Designing a minibinder for a bacterial nucleotidyl transferase domain

The target is a bacterial polymerase nucleotidyl transferase domain-containing protein, and the binder is an 83-residue minibinder. All structures and outcomes here are computed, and none has been confirmed by experiment.

Target sequence: MATKAELKAQAKYDKKNTKQVGLKLNLNYDADILAKLDKEANKQGYIKNLIREDMRNARSVLSLESIRFLLLPVVQRYGIKSISVFGSYARDEAEPTSDVDLLIEGGDYKGLIEYTKMLEEMGTALGRNVNVITQSMLDQSSTQADFLFKNKVEREKVVLL

Starting design: MVRIEEAEIEQDGTKVKVTVRLEYEGKYARLVFFFELEDEEDLDFVFEFPSEGGLTPEETFEVWKQLSRILVRIVKAILRRLR

Co-folded model of the target and the binder:
């Protein structure tokens, strides 16, 4: 336990030298984050280290060939029929922090639980945030906005597998 | 980045209805998902555009692209409730 003198000195330092950043977490949706943070003795150090690691890991843009290679095990595991990129990767405009936008067709996953496990495996394989759209989602287009999205994806896409 | 503000989950066996209020670029949208946790080959969901003063078409496309990550978060929350 810190002494009164130590607490006073720390408060003076913090007032001059730190800024506080808030993080709002949902008790239900972010329960996994809350549980992880509750186990950490030094939450601030843990979070700062993760941010610094993310900054280092986001230093390069994946090539399309690397994306293809890294996704092969997931494609094989789930029987994916086709994978394409769209968005900034397809336009050759990706930056180190860009999401990888993927269009998939087929797969032998059953139900939403298996589908989301596959999505997490794709993100892990690429070490990037991924956005995944299925061909079935595109084909269910029923609004004017949906037709615009379908046309944009189809025009941009680059088939990888 | 899309942020989930609130989510309401209604479950009947393996059938689930989720109503989500999300935030993007200081604006709000409401999504309704209907899905089967097991044995469903296709995803079935409804995307409702936000109320007055809502997302532009470009902003809506960015939210639409991120639906997969929203689904991952929702499924994780549902699995925790079942344990």
């Amino acid at each position: 336990m810190a002494t009164k003198a130590e607490l006073k000195a720390q408060a003076k330092y913090d007032k001059k030298n730190t800024k506080q950043v808030g993080l709002k977490l949902n008790l239900n949706y972010d329960a996994d984050i809350l549980a992880k943070l509750d186990k950490e003795a030094n939450k601030q150090g843990y979070i700062k280290n993760l941010i610094r690691e993310d900054m280092r890991n986001a230093r390069s843009v994946l090539s399309l060939e690397s994306i293809r290679f890294l996704l092969l095990p997931v494609v094989q595991r789930y029987g994916i029929k086709s994978i394409s990129v769209f968005g900034s990767y397809a336009r050759d405009e990706a930056e180190p922090t860009s999401d990888v936008d993927l269009l998939i067709e087929g797969g032998d996953y059953k139900g939403l639980i298996e589908y989301t496990k596959m999505l997490e495996e794709m993100g892990t394989a690429l070490g990037r945030n991924v956005n995944v759209i299925t061909q079935s989602m595109l084909d269910q287009s029923s609004t004017q906005a949906d037709f615009l999205f379908k046309n944009k994806v189809e025009r941009e896409k680059v088939v990888l597998l | 980045m899309v942020r989930i503000e609130e989510a309401e989950i209604e479950q009947d066996g393996t059938k689930v209805k989720v109503t989500v209020r999300l935030e993007y670029e200081g604006k709000y949208a409401r999504l309704v998902f209907f899905f089967e946790l097991e044995d469903e080959e296709d995803l079935d969901f409804v995307f409702e555009f936000p109320s007055e003063g809502g997302l532009t078409p470009e902003e809506t496309f960015e939210v639409w692209k991120q639906l997969s990550r929203i689904l991952v978060r929702i499924v994780k929350a549902i699995l925790r409730r079942l344990r």

The starting design lays its helix across the target. Binder Phe61 and Trp64 sit on a hydrophobic patch around target Phe149, while binder Leu71, Val72 and Val75 cover the target helix carrying Leu112, Ile113 and Thr116. Binder Lys65, Arg69 and Lys76 form salt bridges with target Asp101, Asp99 and Glu120, respectively. Alongside, the binder loop spanning residues 37 to 43 makes backbone hydrogen bonds around target Leu112. Each variant is built on and compared with the best design so far, the incumbent.

1. Following Glu40Thr/Lys65Ser/Lys76Arg, the binder is predicted to bind far more weakly, so the starting design stays. No reliable pose emerges, leaving only the old contacts to reason from. Binder Lys65 lay against target Phe86 and paired with Asp101, and serine has neither its reach nor its charge. That is a plausible cause, though the other edits also alter interface residues.

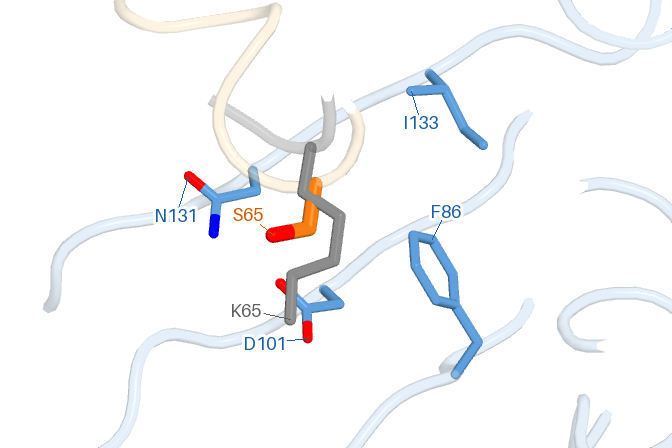
Lys65Ser near target Phe86, Asp101, Asn131 and Ile133, with the old side chain gray, the new one orange and target residues blue. Throughout, dashed lines are the polar contacts of just the one model drawn; a bond that most other predictions lack is treated as absent in the text.

2. Glu38Trp/Pro57Asn/Arg73Ser/Ile74Tyr versus the incumbent: a large advantage to the incumbent in predicted binding. Again the variant cannot be placed with confidence. Binder Arg73 rested on target Tyr29, while the other replaced residues only grazed the target, so the contacts single out no culprit.

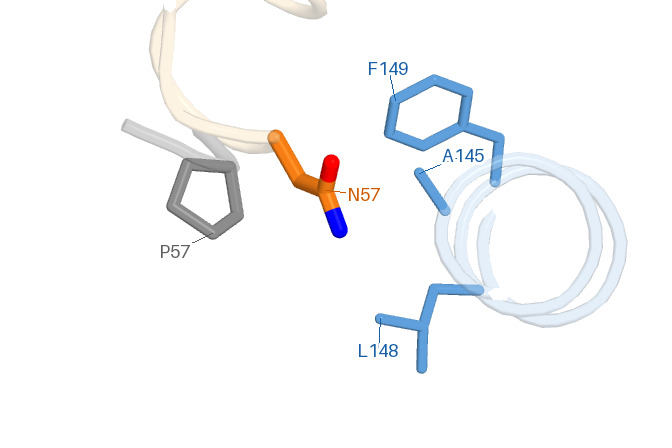
Pro57Asn, overlaid on the earlier design's pose, near target Ala145, Leu148 and Phe149.

3. With Glu5Leu/Glu40Ala/Asp44Arg, binding is expected to increase, and this becomes the incumbent. Binder residue 40 trades a backbone hydrogen bond with target Gly111 for packing against Tyr109 and Tyr115, whose rings probably suit a methyl group better than a carboxylate. Binder Glu41 also gains hydrogen bonds to target Ser136 and Gln140. The new Arg44 brushes target Gln140 and the new Leu5 has no lasting contact, but the credit cannot be divided.

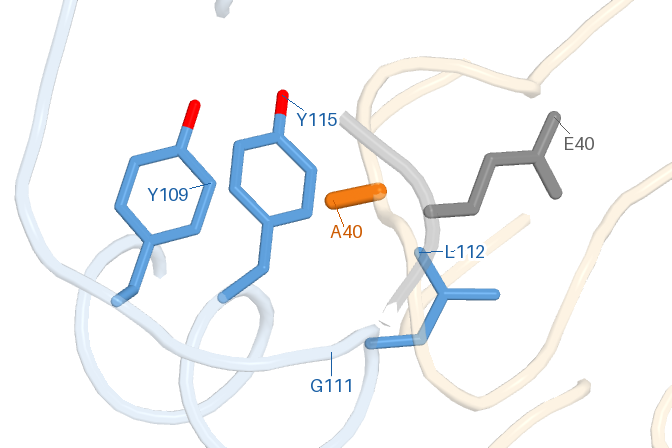
Glu40Ala among target Tyr109, Gly111, Leu112 and Tyr115, with the old binder overlaid on the new pose.

4. Grafting Asp39Glu/Leu43Lys/Arg44Pro/Arg80Lys onto the incumbent loosens its predicted grip, and the edits are dropped. Binder residue 43 leaves target Met137 for Gln140, and the new proline meets target Tyr115. The loop loses its recently gained hydrogen bonds and its contact with target Tyr109, which seems to outweigh a new salt bridge from binder Glu58 to target Lys152.

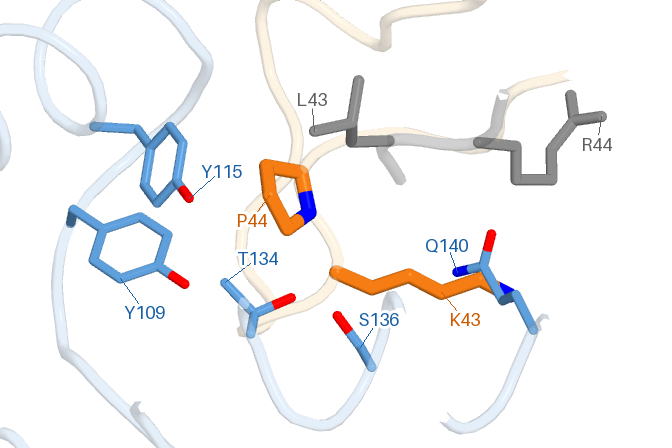
Leu43Lys/Arg44Pro near target Tyr109, Tyr115, Ser136 and Gln140, with the old binder overlaid on the new pose.

5. After Glu38Leu/Leu43Gly, modelled binding is much weaker, and the incumbent stands. Glycine removes the side chain that lay on target Met137 and instead makes a backbone hydrogen bond with target Leu112. The pose shifts, and binder Ala40 and Glu41 lose the same contacts as in the previous variant. Both variants suggest that binder Leu43 helps seat the loop, though neither isolates it.

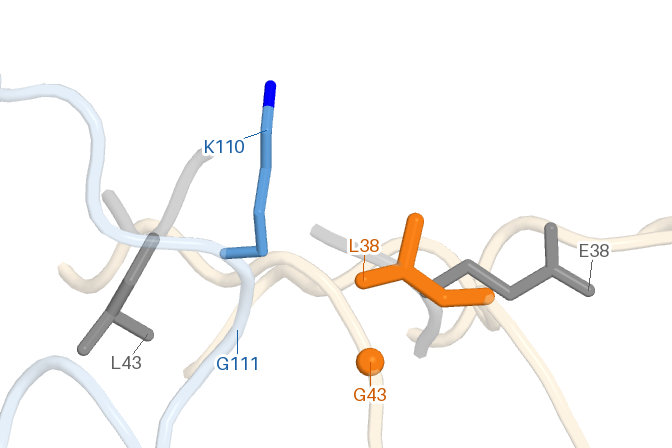
Glu38Leu/Leu43Gly with target Lys110 and Gly111, the old binder overlaid on the new pose.

6. Phe45Tyr/Leu79Glu versus the incumbent: predicted binding favors the variant, and both edits carry forward. Binder Phe45 sat against target Met137, whereas the tyrosine lightly touches Met137, Gln140 and Asp146. Binder residue 79 stays on target Ile113. More polar side chains may suit these edges of the interface, but the contacts do not really explain the gain.

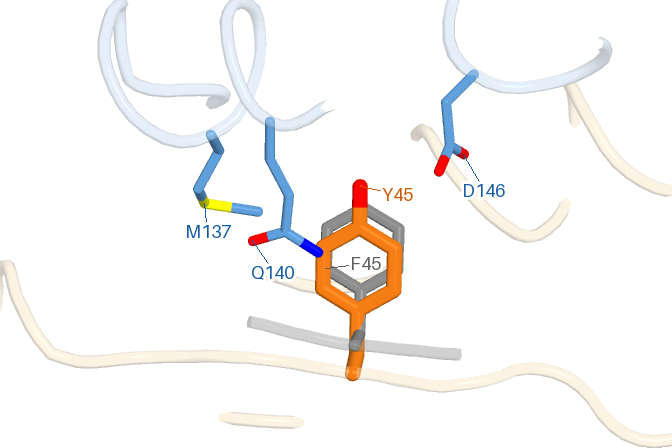
Phe45Tyr beside target Met137, Gln140 and Asp146.

7. Once Tyr45Arg/Leu71Val is introduced, binding is expected to fall sharply, so neither edit is kept. The arginine finds no stable partner. Binder Leu71 spanned target Leu112, Tyr115 and Thr116, but the shorter valine only skims Thr116. Binder Thr60 and Trp64 lose packing too, so poorer hydrophobic coverage is a likely cause.

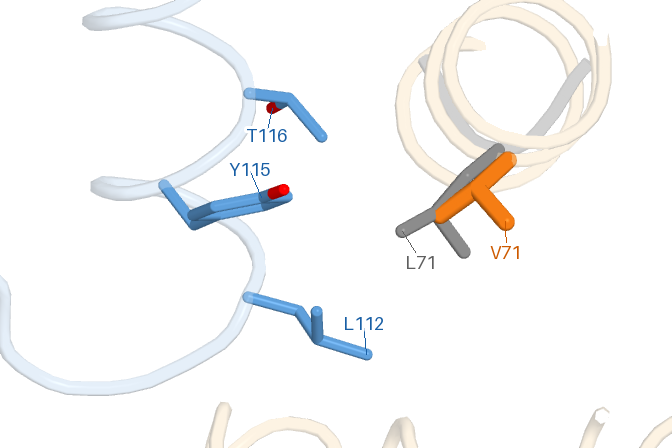
Leu71Val facing target Leu112, Tyr115 and Thr116.

8. Adding Asp39Asn/Glu41Asp/Val75Ile leaves the predicted grip about unchanged, and the incumbent stays. Binder Ile75 covers target Leu112, Ile113 and Thr116 just as valine did. The shorter binder Asp41 loses the hydrogen bond to target Ser136, and binder Ala40 comes off target Tyr115. Either these losses matter little or another edit offsets them.

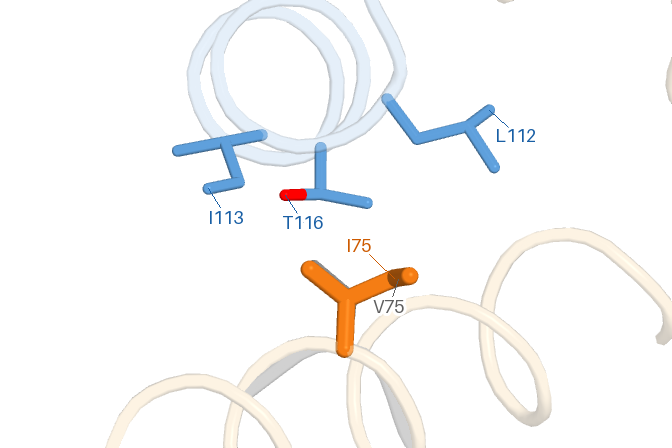
Val75Ile against target Leu112, Ile113 and Thr116.

9. Following Leu37Ile/Tyr45Arg/Thr60Val/Glu79Arg, the binder is computed to bind far more weakly, and the set is discarded. Binder residue 37 loses its backbone hydrogen bond to target Leu112, the valine gives up threonine's contact with target Phe149, and neither arginine settles on the target. Tyr45Arg now features in two large losses, which makes it suspect without proving it responsible.

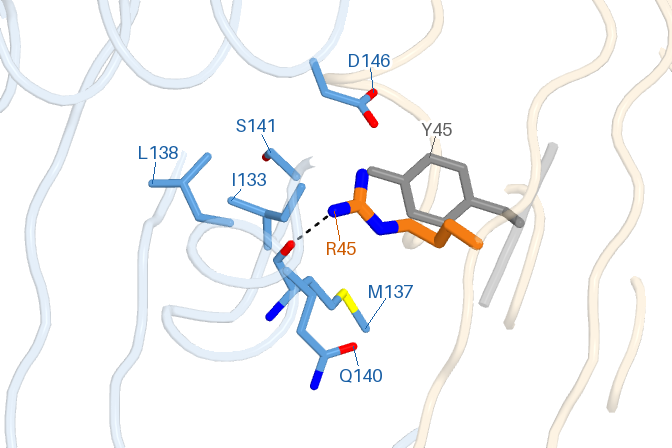
Tyr45Arg near target Met137, Leu138, Gln140 and Asp146.

10. Arg44Gln/Trp64Glu/Leu71Phe versus the incumbent: the incumbent keeps its place by a wide margin in predicted binding. Binder Trp64 covered target Ile133, Leu138, Phe149 and Val153. Glutamate retains only Phe149 and brings a negative charge close to target Asp146, probably adding repulsion to the lost packing. Binder residue 71 also loses touch with target Thr116.

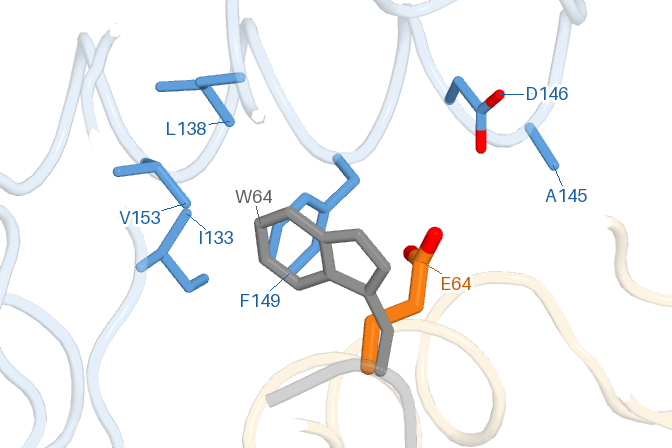
Trp64Glu among target Ile133, Leu138, Asp146, Phe149 and Val153.

11. With Glu38Arg/Glu41Lys, binding is expected to stay roughly level, and the edits are not adopted. Binder Arg38 makes a backbone hydrogen bond with target Gly111. Binder Lys41 reaches target Gly107 and Tyr109 while holding Ser136 through a backbone hydrogen bond. Binder Val75 slips off target Ile113, but overall the loop appears to tolerate this pair of charge reversals.

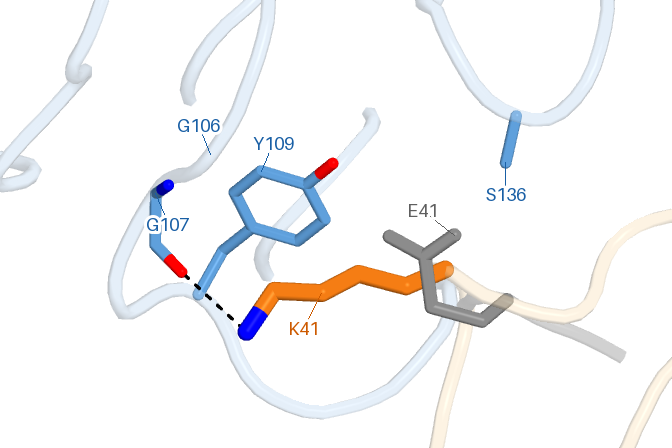
Glu41Lys near target Gly106, Gly107, Tyr109 and Ser136.

12. Grafting Glu38Asp/Arg44Phe/Lys65Arg/Val72Ile onto the incumbent greatly loosens its modelled grip, so nothing carries forward. Binder Arg65 pairs with target Asp99 as well as Asp101, but abandons target Phe86. Binder Arg69 loses target Asn129, perhaps through crowding by the new arginine, and binder Ala40 and Glu41 lose contacts too. The isoleucine keeps valine's partners. An extra salt bridge is no guarantee of a better interface.

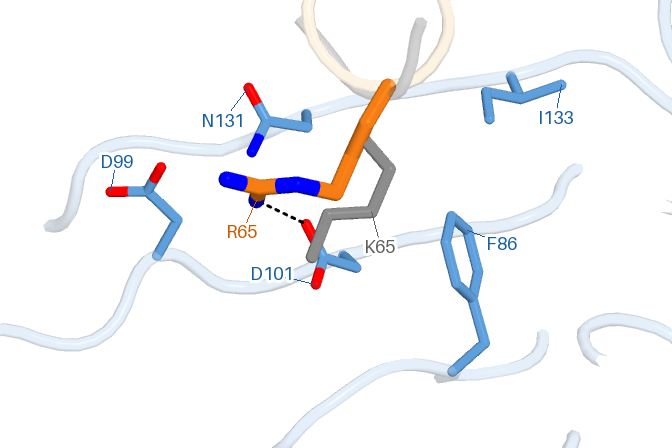
Lys65Arg beside target Phe86, Asp99, Asp101 and Asn131.

13. After Met1Gly/Val72Ile/Val75Ile, the binder is predicted to bind more strongly and becomes the incumbent. Binder residue 1 has no steady contact either way. The isoleucines meet the same target helix residues as the valines, and their extra carbons may fill that surface more snugly, although neither is tested alone. Binder Tyr45 gains a hydrogen bond to the backbone of target Met137, and binder Phe61 reaches target Phe86.

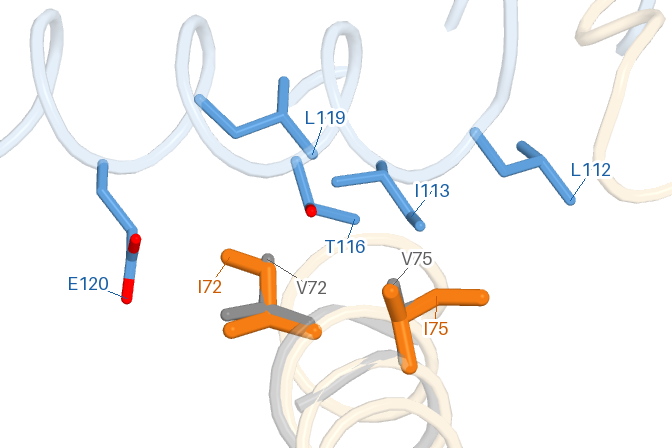
Val72Ile/Val75Ile along target Leu112, Ile113, Thr116, Leu119 and Glu120.

14. Lys15Arg/Phe35Met/Glu38Gly/Trp64Arg versus the incumbent: advantage to the variant in predicted binding, and all four edits are kept. Binder Arg64 gives up much of tryptophan's hydrophobic contact but stays on target Phe149 and forms a salt bridge with Asp146. Set beside the glutamate in variant 10, this suggests that charge matters here. However, binder Ala40 and Glu41 also gain hydrogen bonds to target Lys110 and Tyr109, so the loop may contribute. Binder Met35 still meets target Leu112, and binder Arg15 makes no lasting contact.

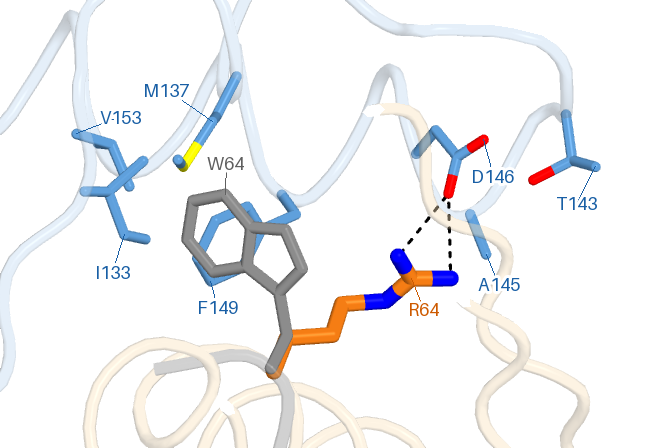
Trp64Arg among target Ile133, Met137, Asp146, Phe149 and Val153.

15. Once Tyr28Leu/Arg69Gln/Arg83Gln is introduced, binding is expected to drop steeply, and the incumbent stays. Of the replaced binder residues, only Arg69 steadily engaged the target, through Asp99 and Asn131. Neutral glutamine instead hydrogen bonds to the backbone of target Val130, and the binder loop sheds hydrogen bonds as well. The lost salt bridge is the likeliest cause, though the other edits could act through the fold.

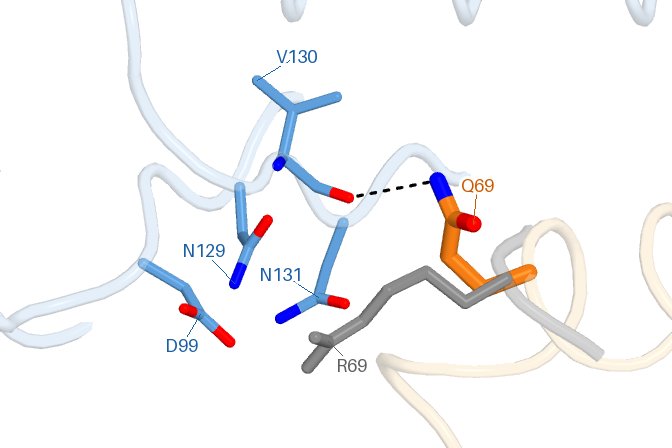
Arg69Gln near target Asp99, Asn129, Val130 and Asn131.

The best design overall is variant 14, which accumulates the edits of variants 3, 6, 13 and 14 and is predicted to bind far better than the start.

Final design: GVRILEAEIEQDGTRVKVTVRLEYEGKYARLVFFMELGDAEDLRYVFEFPSEGGLTPEETFEVRKQLSRILIRIIKAIERRLR

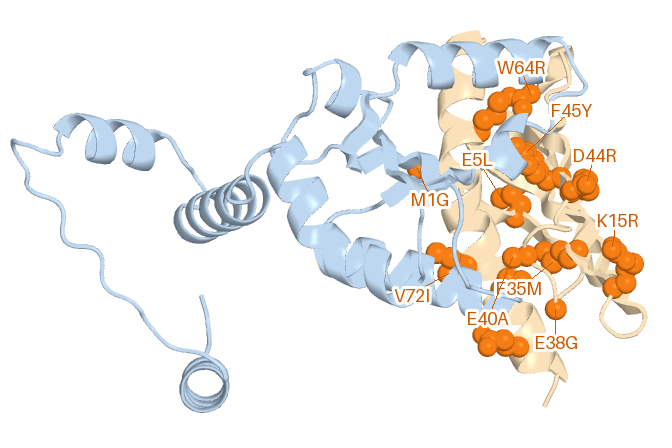
The final complex, with the target pale blue, the binder pale orange and side chains that differ from the start as orange spheres.

The predictions favor a binder helix that answers the target's acidic residues with positive charges: Arg64 for target Asp146, Lys65 for Asp101, Arg69 for Asp99 and Lys76 for Glu120. They also favor an aromatic binder Phe61 against target Phe149, a small polar Ser68 bonding to the backbone of target Val132, and large aliphatic side chains at binder positions 71, 72 and 75 along the target helix. In and beside the binder loop, they favor a small Ala40 against the target's tyrosines, a hydrogen-bonding residue at 41, and Leu43 and Tyr45 against target Met137, with Leu37 keeping its backbone bond to target Leu112.

Because the edits came in groups, what to avoid is an inference. On the binder, the predictions argue against an acid at 64, replacing Lys65, neutralizing Arg69, shortening Leu71, stripping the hydrophobic side chain from 43, or putting arginine at 45.